# Side-chain choices for a nanobody against a DUF6950 protein

The site on this DUF6950 domain-containing protein from Sphingomonadaceae mixes two kinds of chemistry. Small nonpolar patches on its helices lie among acidic and basic side chains, so a binder has to cover the greasy surface without burying charges that have no partner. All structures here are computed rather than measured, as is every verdict on whether a change helps or harms binding.

Target sequence: MIARRPDWEVRLSAYLAERFDAIVFEWGASDCALYTADAVLAMTDADIAARFRGKYSTAAGSAKALRKYGAGTLKDTFDTLLPPKPVGYARRGDVVMHDGAVGICIGADALFMRLPEAGPGLERIPRPDWSHAWSVG

Starting nanobody: QWQLVESGGGLVQAGGSLRLSCTASGFTVSKYVIGWYRQTAGNEREWVAFITFSGSISYADSVKGRFTISRDNAKNTVYLQMNSLKPEDTAVYYCATFVAGRGKSLDYWGQGTPVTVSS

Computed backbone of the complex, before any changes:
Amino acid sequence: MIARRPDWEVRLSAYLAERFDAIVFEWGASDCALYTADAVLAMTDADIAARFRGKYSTAAGSAKALRKYGAGTLKDTFDTLLPPKPVGYARRGDVVMHDGAVGICIGADALFMRLPEAGPGLERIPRPDWSHAWSVG
Amino acid sequence: QWQLVESGGGLVQAGGSLRLSCTASGFTVSKYVIGWYRQTAGNEREWVAFITFSGSISYADSVKGRFTISRDNAKNTVYLQMNSLKPEDTAVYYCATFVAGRGKSLDYWGQGTPVTVSS
Repeated sequence: MIARRPDWEVRLSAYLAERFDAIVFEWGASDCALYTADAVLAMTDADIAARFRGKYSTAAGSAKALRKYGAGTLKDTFDTLLPPKPVGYARRGDVVMHDGAVGICIGADALFMRLPEAGPGLERIPRPDWSHAWSVG
Repeated sequence: QWQLVESGGGLVQAGGSLRLSCTASGFTVSKYVIGWYRQTAGNEREWVAFITFSGSISYADSVKGRFTISRDNAKNTVYLQMNSLKPEDTAVYYCATFVAGRGKSLDYWGQGTPVTVSS
């Protein structure tokens, strides 16, 4: 069972602040799933994406990795990594889904990777737009 | 090479004040979250305050209203102003920043500055 560090809020804030304007989408390094897993790592010191690292570098490769090392889809894979919860109960630091991508709840909004063509940084997606949520600790 | 160096600790009577300094080298302090932590013998470090790159500030409940964190970008330094000090504030104080990503989490800590609050 994953537990948050006592200072998880400081660590999450540091992680997000460094990336808000600067993170660049890169399959296999800083895509939506790995960005999200690294946020969980910062809060918990647990790497929920360990078995996927180094296994893909393209969109097609990520889909193969989800089938080979995950549960087929991103949603089903996160169901195996973290406890699901109703979206309305998501709190700061929990993982949420929007349009098939995952991101990190920061309260009324969540922070998601921007699409590669949209440039570097994170974008805010409001709570009414989330489709799924998972508990981090 | 990234370093953080604390200074300003010492002996002070209860009710007194101290200002701690955390000076960074190798990186620009305003681009990262800087936190103050404290540690008593035999215990884990506990966070005290932090300041984000955007200037947002948070405090632990035990120090709210007594401690103030601030940043001087020209000196690459973060301060912790500690007022109305209590014997319970006696600890070694550390400043820290954290970098996570790509499956790694790296912590950068100063060496600490001792603070003793006598009754």

Residues are numbered sequentially along each chain, with no antibody numbering scheme. The nanobody meets the target with its three binding loops, CDR1 to CDR3, and part of its framework. Each design makes one change to the parent, the best binder up to that point, and is compared with it.

## 1. Arginine 102 to leucine

In CDR3, Arg102 forms a salt bridge with the target's Glu26 and a backbone hydrogen bond to its Asp38. With leucine here, the binder is expected to bind less tightly. The variant cannot be placed reliably on the target, but losing a positive charge near acidic residues is a plausible cost.

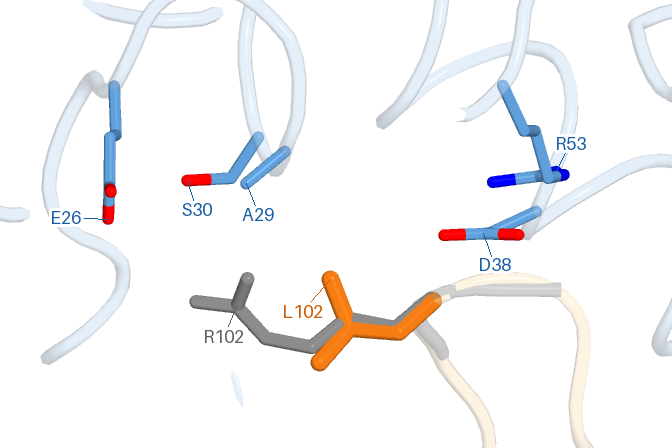
Arginine 102 to leucine, with the old side chain in gray, the new one in orange, and target residues Glu26, Ala29, Ser30, Asp38 and Arg53 in blue. In every panel, a dashed line is a polar contact in that particular model; a bond that most other predictions lack is treated as absent in the text.

## 2. Lysine 104 to aspartate

Lys104, also in CDR3, only grazes the target's Leu41. Per the model, aspartate probably impairs recognition of the target. No dependable structure emerges, and the faint original contact explains little. Reversing the charge may be unfavorable beside an acidic stretch of the target.

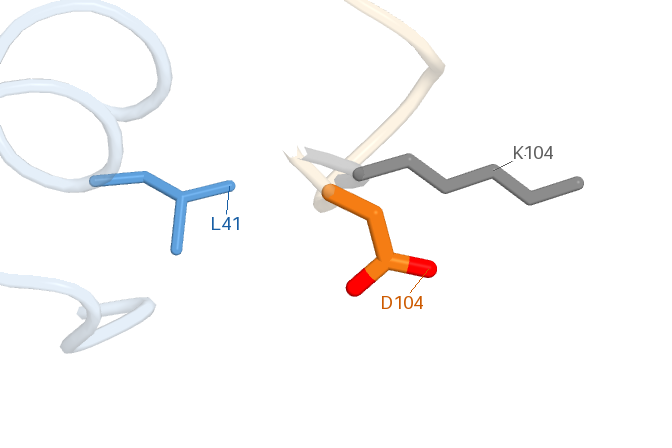
Lysine 104 to aspartate, laid onto the parent's pose beside target Leu41.

## 3. Lysine 104 to valine

This design gives the same lysine, at the edge of target Leu41, a short, branched, nonpolar replacement. The change is predicted to weaken binding, and the new contacts are uncertain. Since neutral and acidic replacements both fall short, lysine's charge or flexibility may matter more than its direct contact.

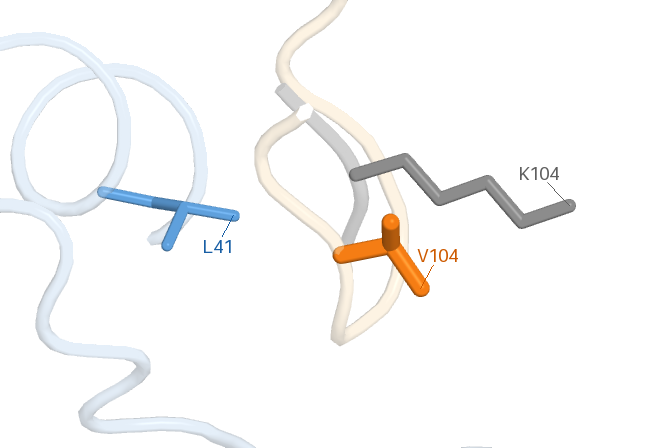
Lysine 104 to valine, shown with target Leu41.

## 4. Phenylalanine 98 to aspartate

The ring of Phe98 in CDR3 rests against the target's Val10 and Arg11. For the aspartate variant, the predicted affinity declines, and the binding geometry is unresolved. Aspartate could in principle pair with the arginine, but it probably gives up too much packing surface and is costly to remove from water.

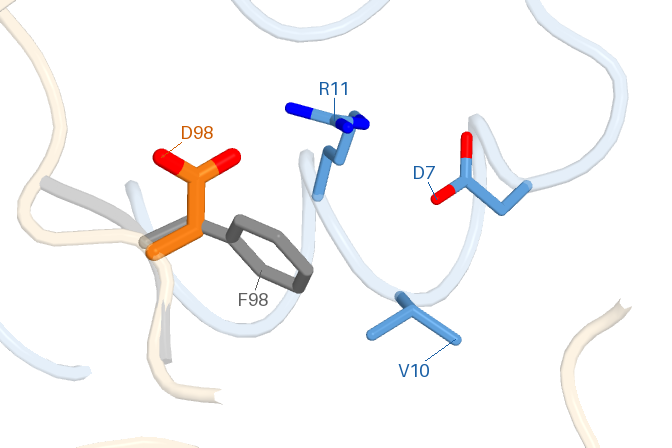
Phenylalanine 98 to aspartate, superimposed on the parent's pose near target Asp7, Val10 and Arg11.

## 5. Glycine 103 to glutamate

Gly103 links CDR3 to the target's Asp38 through a backbone hydrogen bond. With glutamate in its place, the nanobody is expected to hold the target more loosely. The modelled complex is too uncertain to read, though an acidic side chain could both crowd the loop and repel that aspartate.

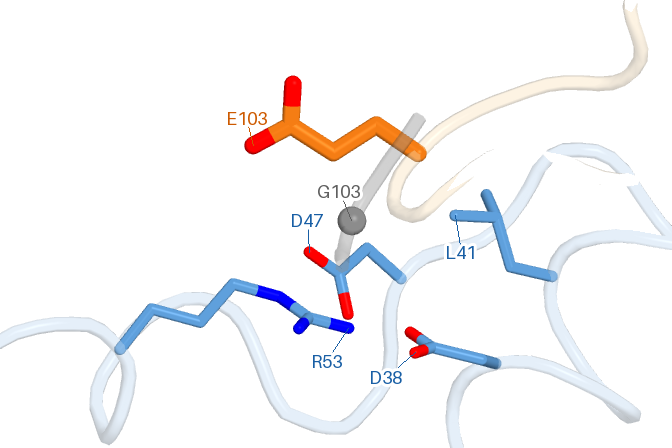
Glycine 103 to glutamate, with target Asp38, Leu41, Asp47 and Arg53.

## 6. Phenylalanine 98 to histidine

Histidine puts a smaller, more polar ring where the binder's Phe98 meets target Val10 and Arg11. The model suggests that recognition suffers, and it offers no trustworthy arrangement of the pair. Aromatic character alone seems insufficient, so phenylalanine's size or hydrophobicity probably counts too.

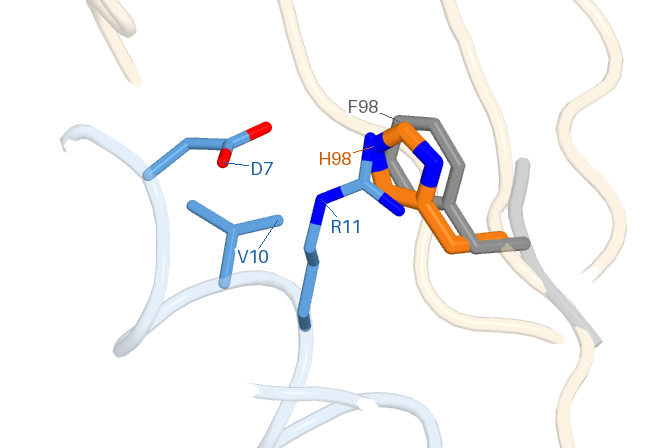
Phenylalanine 98 to histidine, with target Asp7, Val10 and Arg11.

## 7. Valine 99 to asparagine

Val99 in CDR3 makes only glancing contact with the target's Glu18. Changing it to asparagine is predicted to weaken binding. With no reliable placement for the variant, contacts cannot explain the result, although the branched valine may help hold the loop in shape.

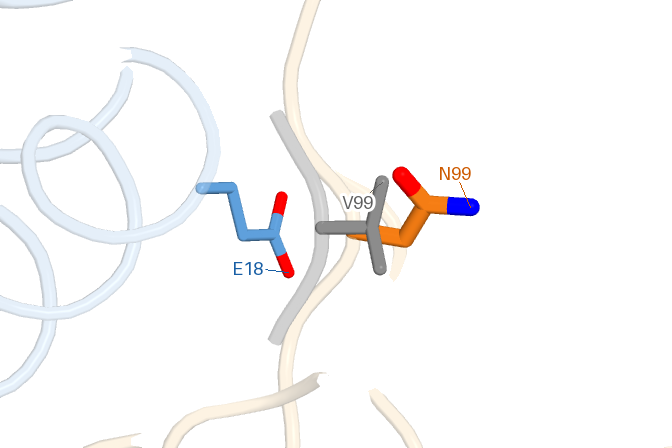
Valine 99 to asparagine, beside target Glu18.

## 8. Glycine 103 to asparagine

This change adds a neutral, polar side chain at the binder's Gly103, whose backbone bonds to target Asp38. The variant's computed affinity falls, and its position on the target is unclear. Asparagine carries no charge, so repulsion cannot account for both results here. A need for glycine's small size or backbone freedom fits better.

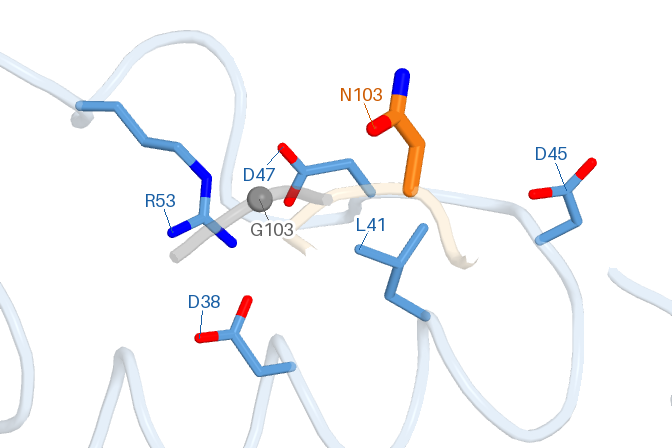
Glycine 103 to asparagine, overlaid on the parent's pose among target Asp38, Leu41, Asp45, Asp47 and Arg53.

## 9. Alanine 100 to threonine

Ala100 in CDR3 touches the target's Ala42 and makes a backbone hydrogen bond to its Arg19. With threonine, the binder is expected to bind more tightly, and this design becomes the parent.

Thr100 keeps both interactions and also reaches target Tyr15 and Leu41, apparently filling a hollow that alanine leaves partly empty. Elsewhere, the binder's Trp47 loses contact with target Asp7, and its Phe98 with target Val10, but the gain seems to outweigh these losses.

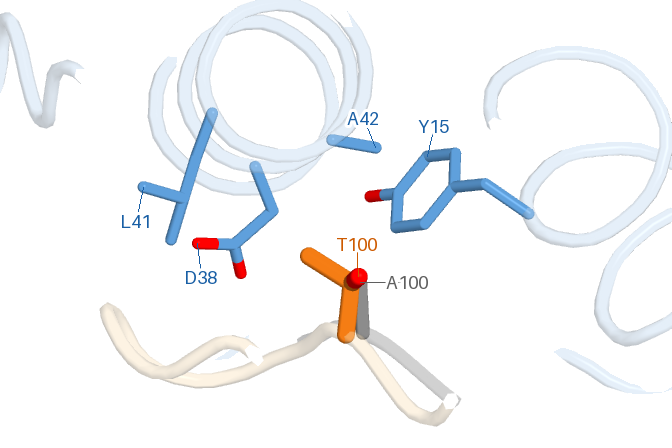
Alanine 100 to threonine, with target Tyr15, Asp38, Leu41 and Ala42.

## 10. Glycine 103 to arginine

Arginine brings a long, positive side chain to the binder's Gly103, next to its backbone bond with target Asp38. Per the model, this change probably impairs recognition severely. No credible bound arrangement is found. Acidic, neutral and basic replacements all do worse than glycine, which points to limited room or a backbone shape that side chains disfavor.

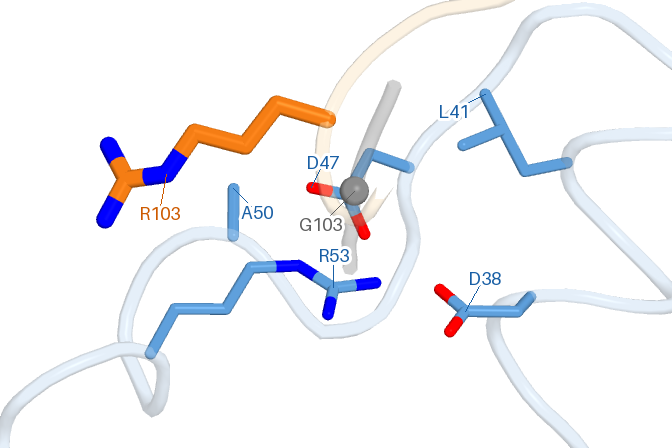
Glycine 103 to arginine, with target Asp38, Leu41, Asp47, Ala50 and Arg53.

## 11. Threonine 100 to serine

The parent's Thr100 nestles against target Tyr15, Leu41 and Ala42 while its backbone bonds to Arg19. Serine, which retains the hydroxyl but lacks the methyl group, is predicted to weaken binding. Only the backbone bond survives, suggesting that threonine's advantage comes from the packing its methyl provides.

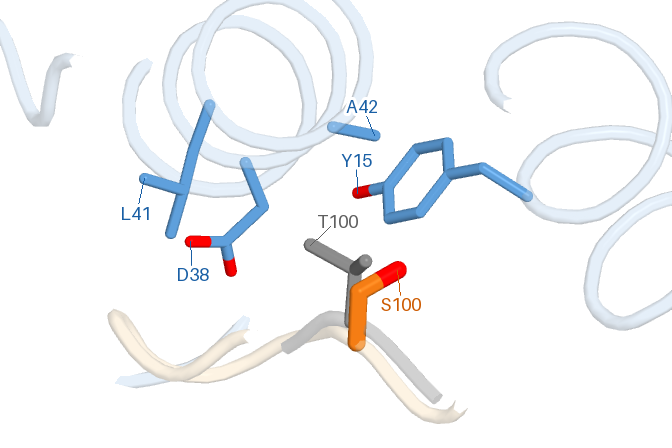
Threonine 100 to serine, with target Tyr15, Asp38, Leu41 and Ala42.

## 12. Tyrosine 32 to arginine

In the parent, Tyr32 of CDR1 just brushes the target's Glu18. For the arginine variant, the modelled affinity improves, and the change is carried forward. Arg32 forms a salt bridge with that glutamate, so the gain likely comes from turning a marginal contact into a pairing of opposite charges.

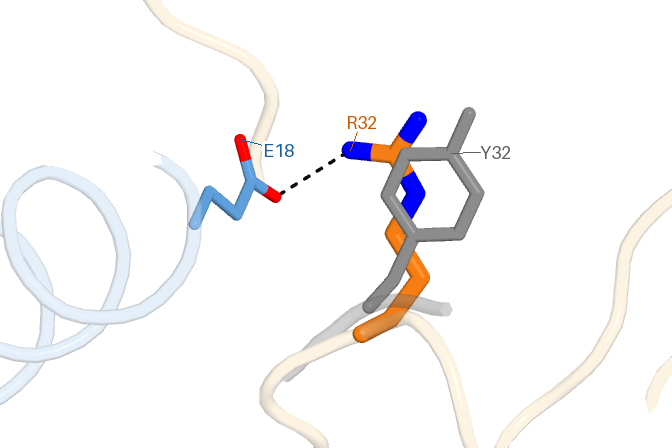
Tyrosine 32 to arginine, beside target Glu18.

## 13. Phenylalanine 98 to leucine

The binder's Phe98 now leans on target Arg11, and leucine keeps the position nonpolar while removing the ring. With this change, binding is expected to be less tight. Leu98 still meets the same arginine, so no lost partner explains the drop. A broad, flat, hydrophobic face may simply cover it better than leucine, histidine or aspartate can.

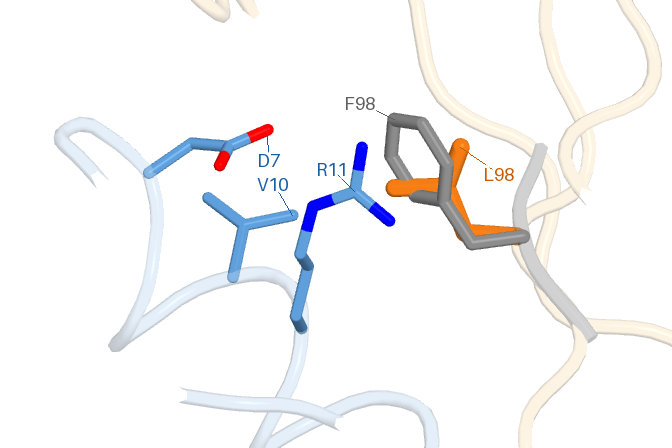
Phenylalanine 98 to leucine, with target Asp7, Val10 and Arg11.

## 14. Phenylalanine 50 to asparagine

Phe50 in CDR2 lies against the target's Val10 and Ser13. According to the model, asparagine probably enhances recognition, making this design the new parent. Asn50 retains only the valine contact, so the contacts do not account for the gain. Perhaps a smaller, polar side chain sits more comfortably here than a bulky ring.

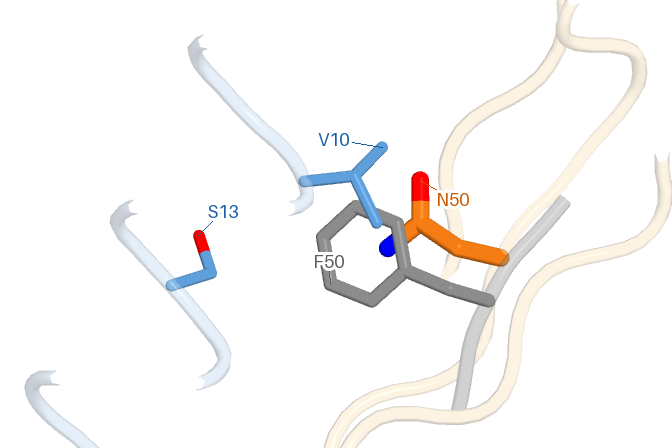
Phenylalanine 50 to asparagine, with target Val10 and Ser13.

## 15. Serine 105 to histidine

Ser105 in CDR3 is in light contact with the target's Arg5, Arg11, Leu41 and Asp45. Histidine is predicted to weaken binding, so serine stays. His105 presses against target Asp45 and hydrogen-bonds to it, which leaves the decline unexplained. Crowding or the burial of polar groups could cost more than the new bond returns.

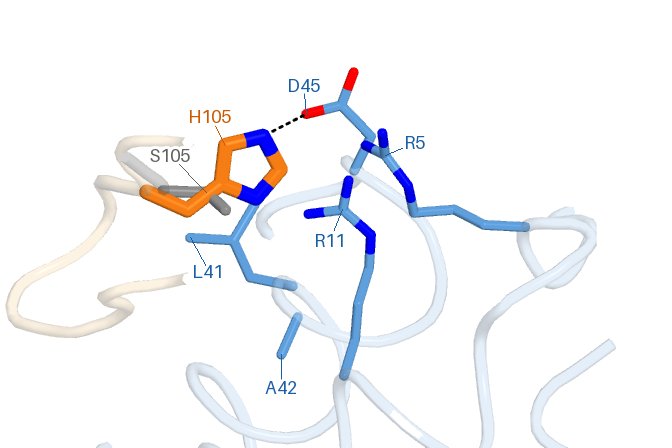
Serine 105 to histidine, among target Arg5, Arg11, Leu41, Ala42 and Asp45.

## 16. Phenylalanine 53 to proline

Phe53 in CDR2 covers Ala17 on a target helix. For the proline variant, the predicted affinity improves greatly, and the change joins the parent. Pro53 touches the same alanine, so no new partner accounts for so large an effect. Proline may stiffen the loop in a suitable shape, and its compact ring may be enough for this small patch.

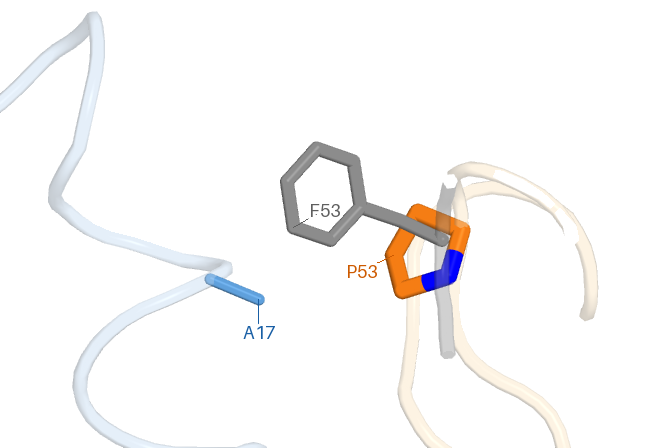
Phenylalanine 53 to proline, beside target Ala17.

## 17. Threonine 100 to alanine

This design restores the starting residue at binder position 100, where threonine contacts target Tyr15, Leu41 and Ala42 and makes a backbone bond to Arg19. With alanine back, the binder is expected to bind less tightly, so threonine is retained. Ala100 preserves the bond and the Ala42 contact but no longer reaches the tyrosine or leucine. That packing appears to matter even after the changes in CDR1 and CDR2.

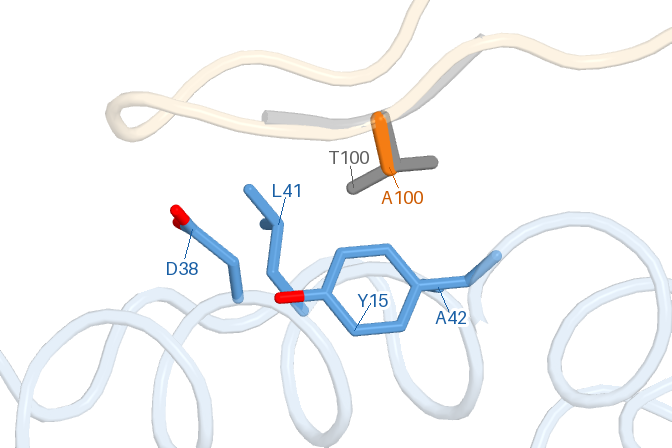
Threonine 100 to alanine, with target Tyr15, Asp38, Leu41 and Ala42.

## 18. Arginine 102 to isoleucine

In this parent, Arg102 has its backbone hydrogen bond to target Asp38 but no longer shows the salt bridge to Glu26. Per the model, isoleucine probably impairs recognition, and the parent stands. Ile102 keeps the backbone bond, so direct contacts offer no explanation. As with leucine, a nonpolar side chain may forfeit longer-range attraction to the target's nearby acidic groups.

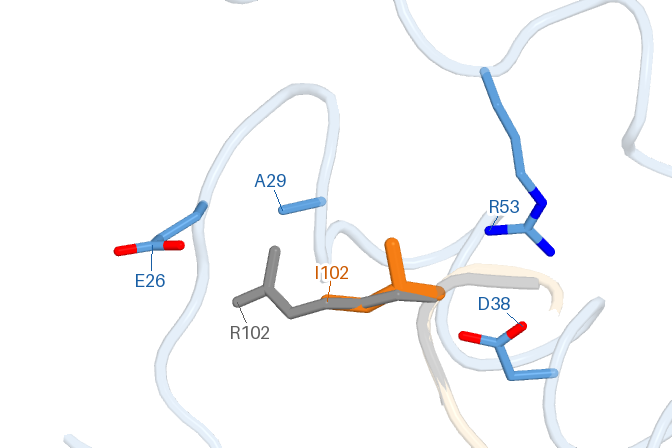
Arginine 102 to isoleucine, with target Glu26, Ala29, Asp38 and Arg53.

## The best design and what the target favors

The best design of the series is design 16: QWQLVESGGGLVQAGGSLRLSCTASGFTVSKRVIGWYRQTAGNEREWVANITPSGSISYADSVKGRFTISRDNAKNTVYLQMNSLKPEDTAVYYCATFVTGRGKSLDYWGQGTPVTVSS

It combines tyrosine 32 to arginine, phenylalanine 50 to asparagine, phenylalanine 53 to proline and alanine 100 to threonine. It is predicted to bind far better than the starting nanobody, and its interface is modelled with confidence.

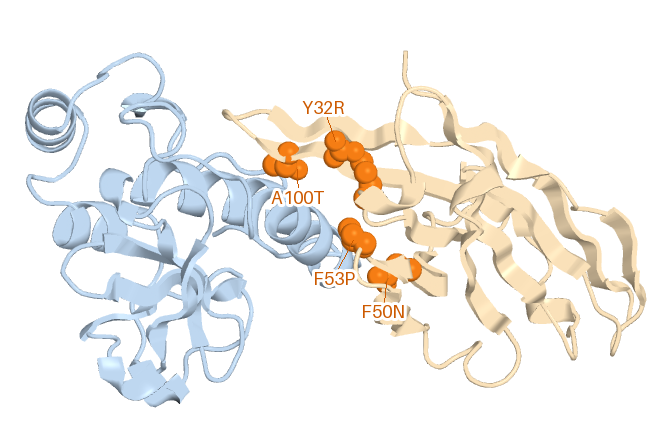
The whole final complex, with the target in pale blue, the binder in pale orange and the side chains that differ from the start as orange spheres.

The predictions favor a CDR3 held by backbone hydrogen bonds, from binder position 100 to target Arg19 and from positions 102 and 103 to target Asp38. Within that loop they prefer threonine at 100 to fit against the target's Tyr15, Leu41 and Ala42, phenylalanine at 98 to cover its Arg11, glycine at 103, and basic side chains at 102 and 104. In the other loops, they favor arginine at 32 opposite target Glu18, and compact residues against the helix: asparagine at 50 by target Val10 and especially proline at 53 by target Ala17.

The remaining contacts come from positions that are never varied, so their preferences are untested. The binder's Val33 meets target Ala14, its framework Tyr37 and Trp47 meet target Asp7 and Val10 respectively, and its Asp107 forms salt bridges with target Arg5 and Arg11.

On the binder, the predictions argue against adding a side chain at 103, shrinking 98 or 100, or removing the positive charge at 102 or 104. They also disfavor asparagine at 99 and histidine at 105, so even CDR3 positions that scarcely reach the target should not be assumed free to change.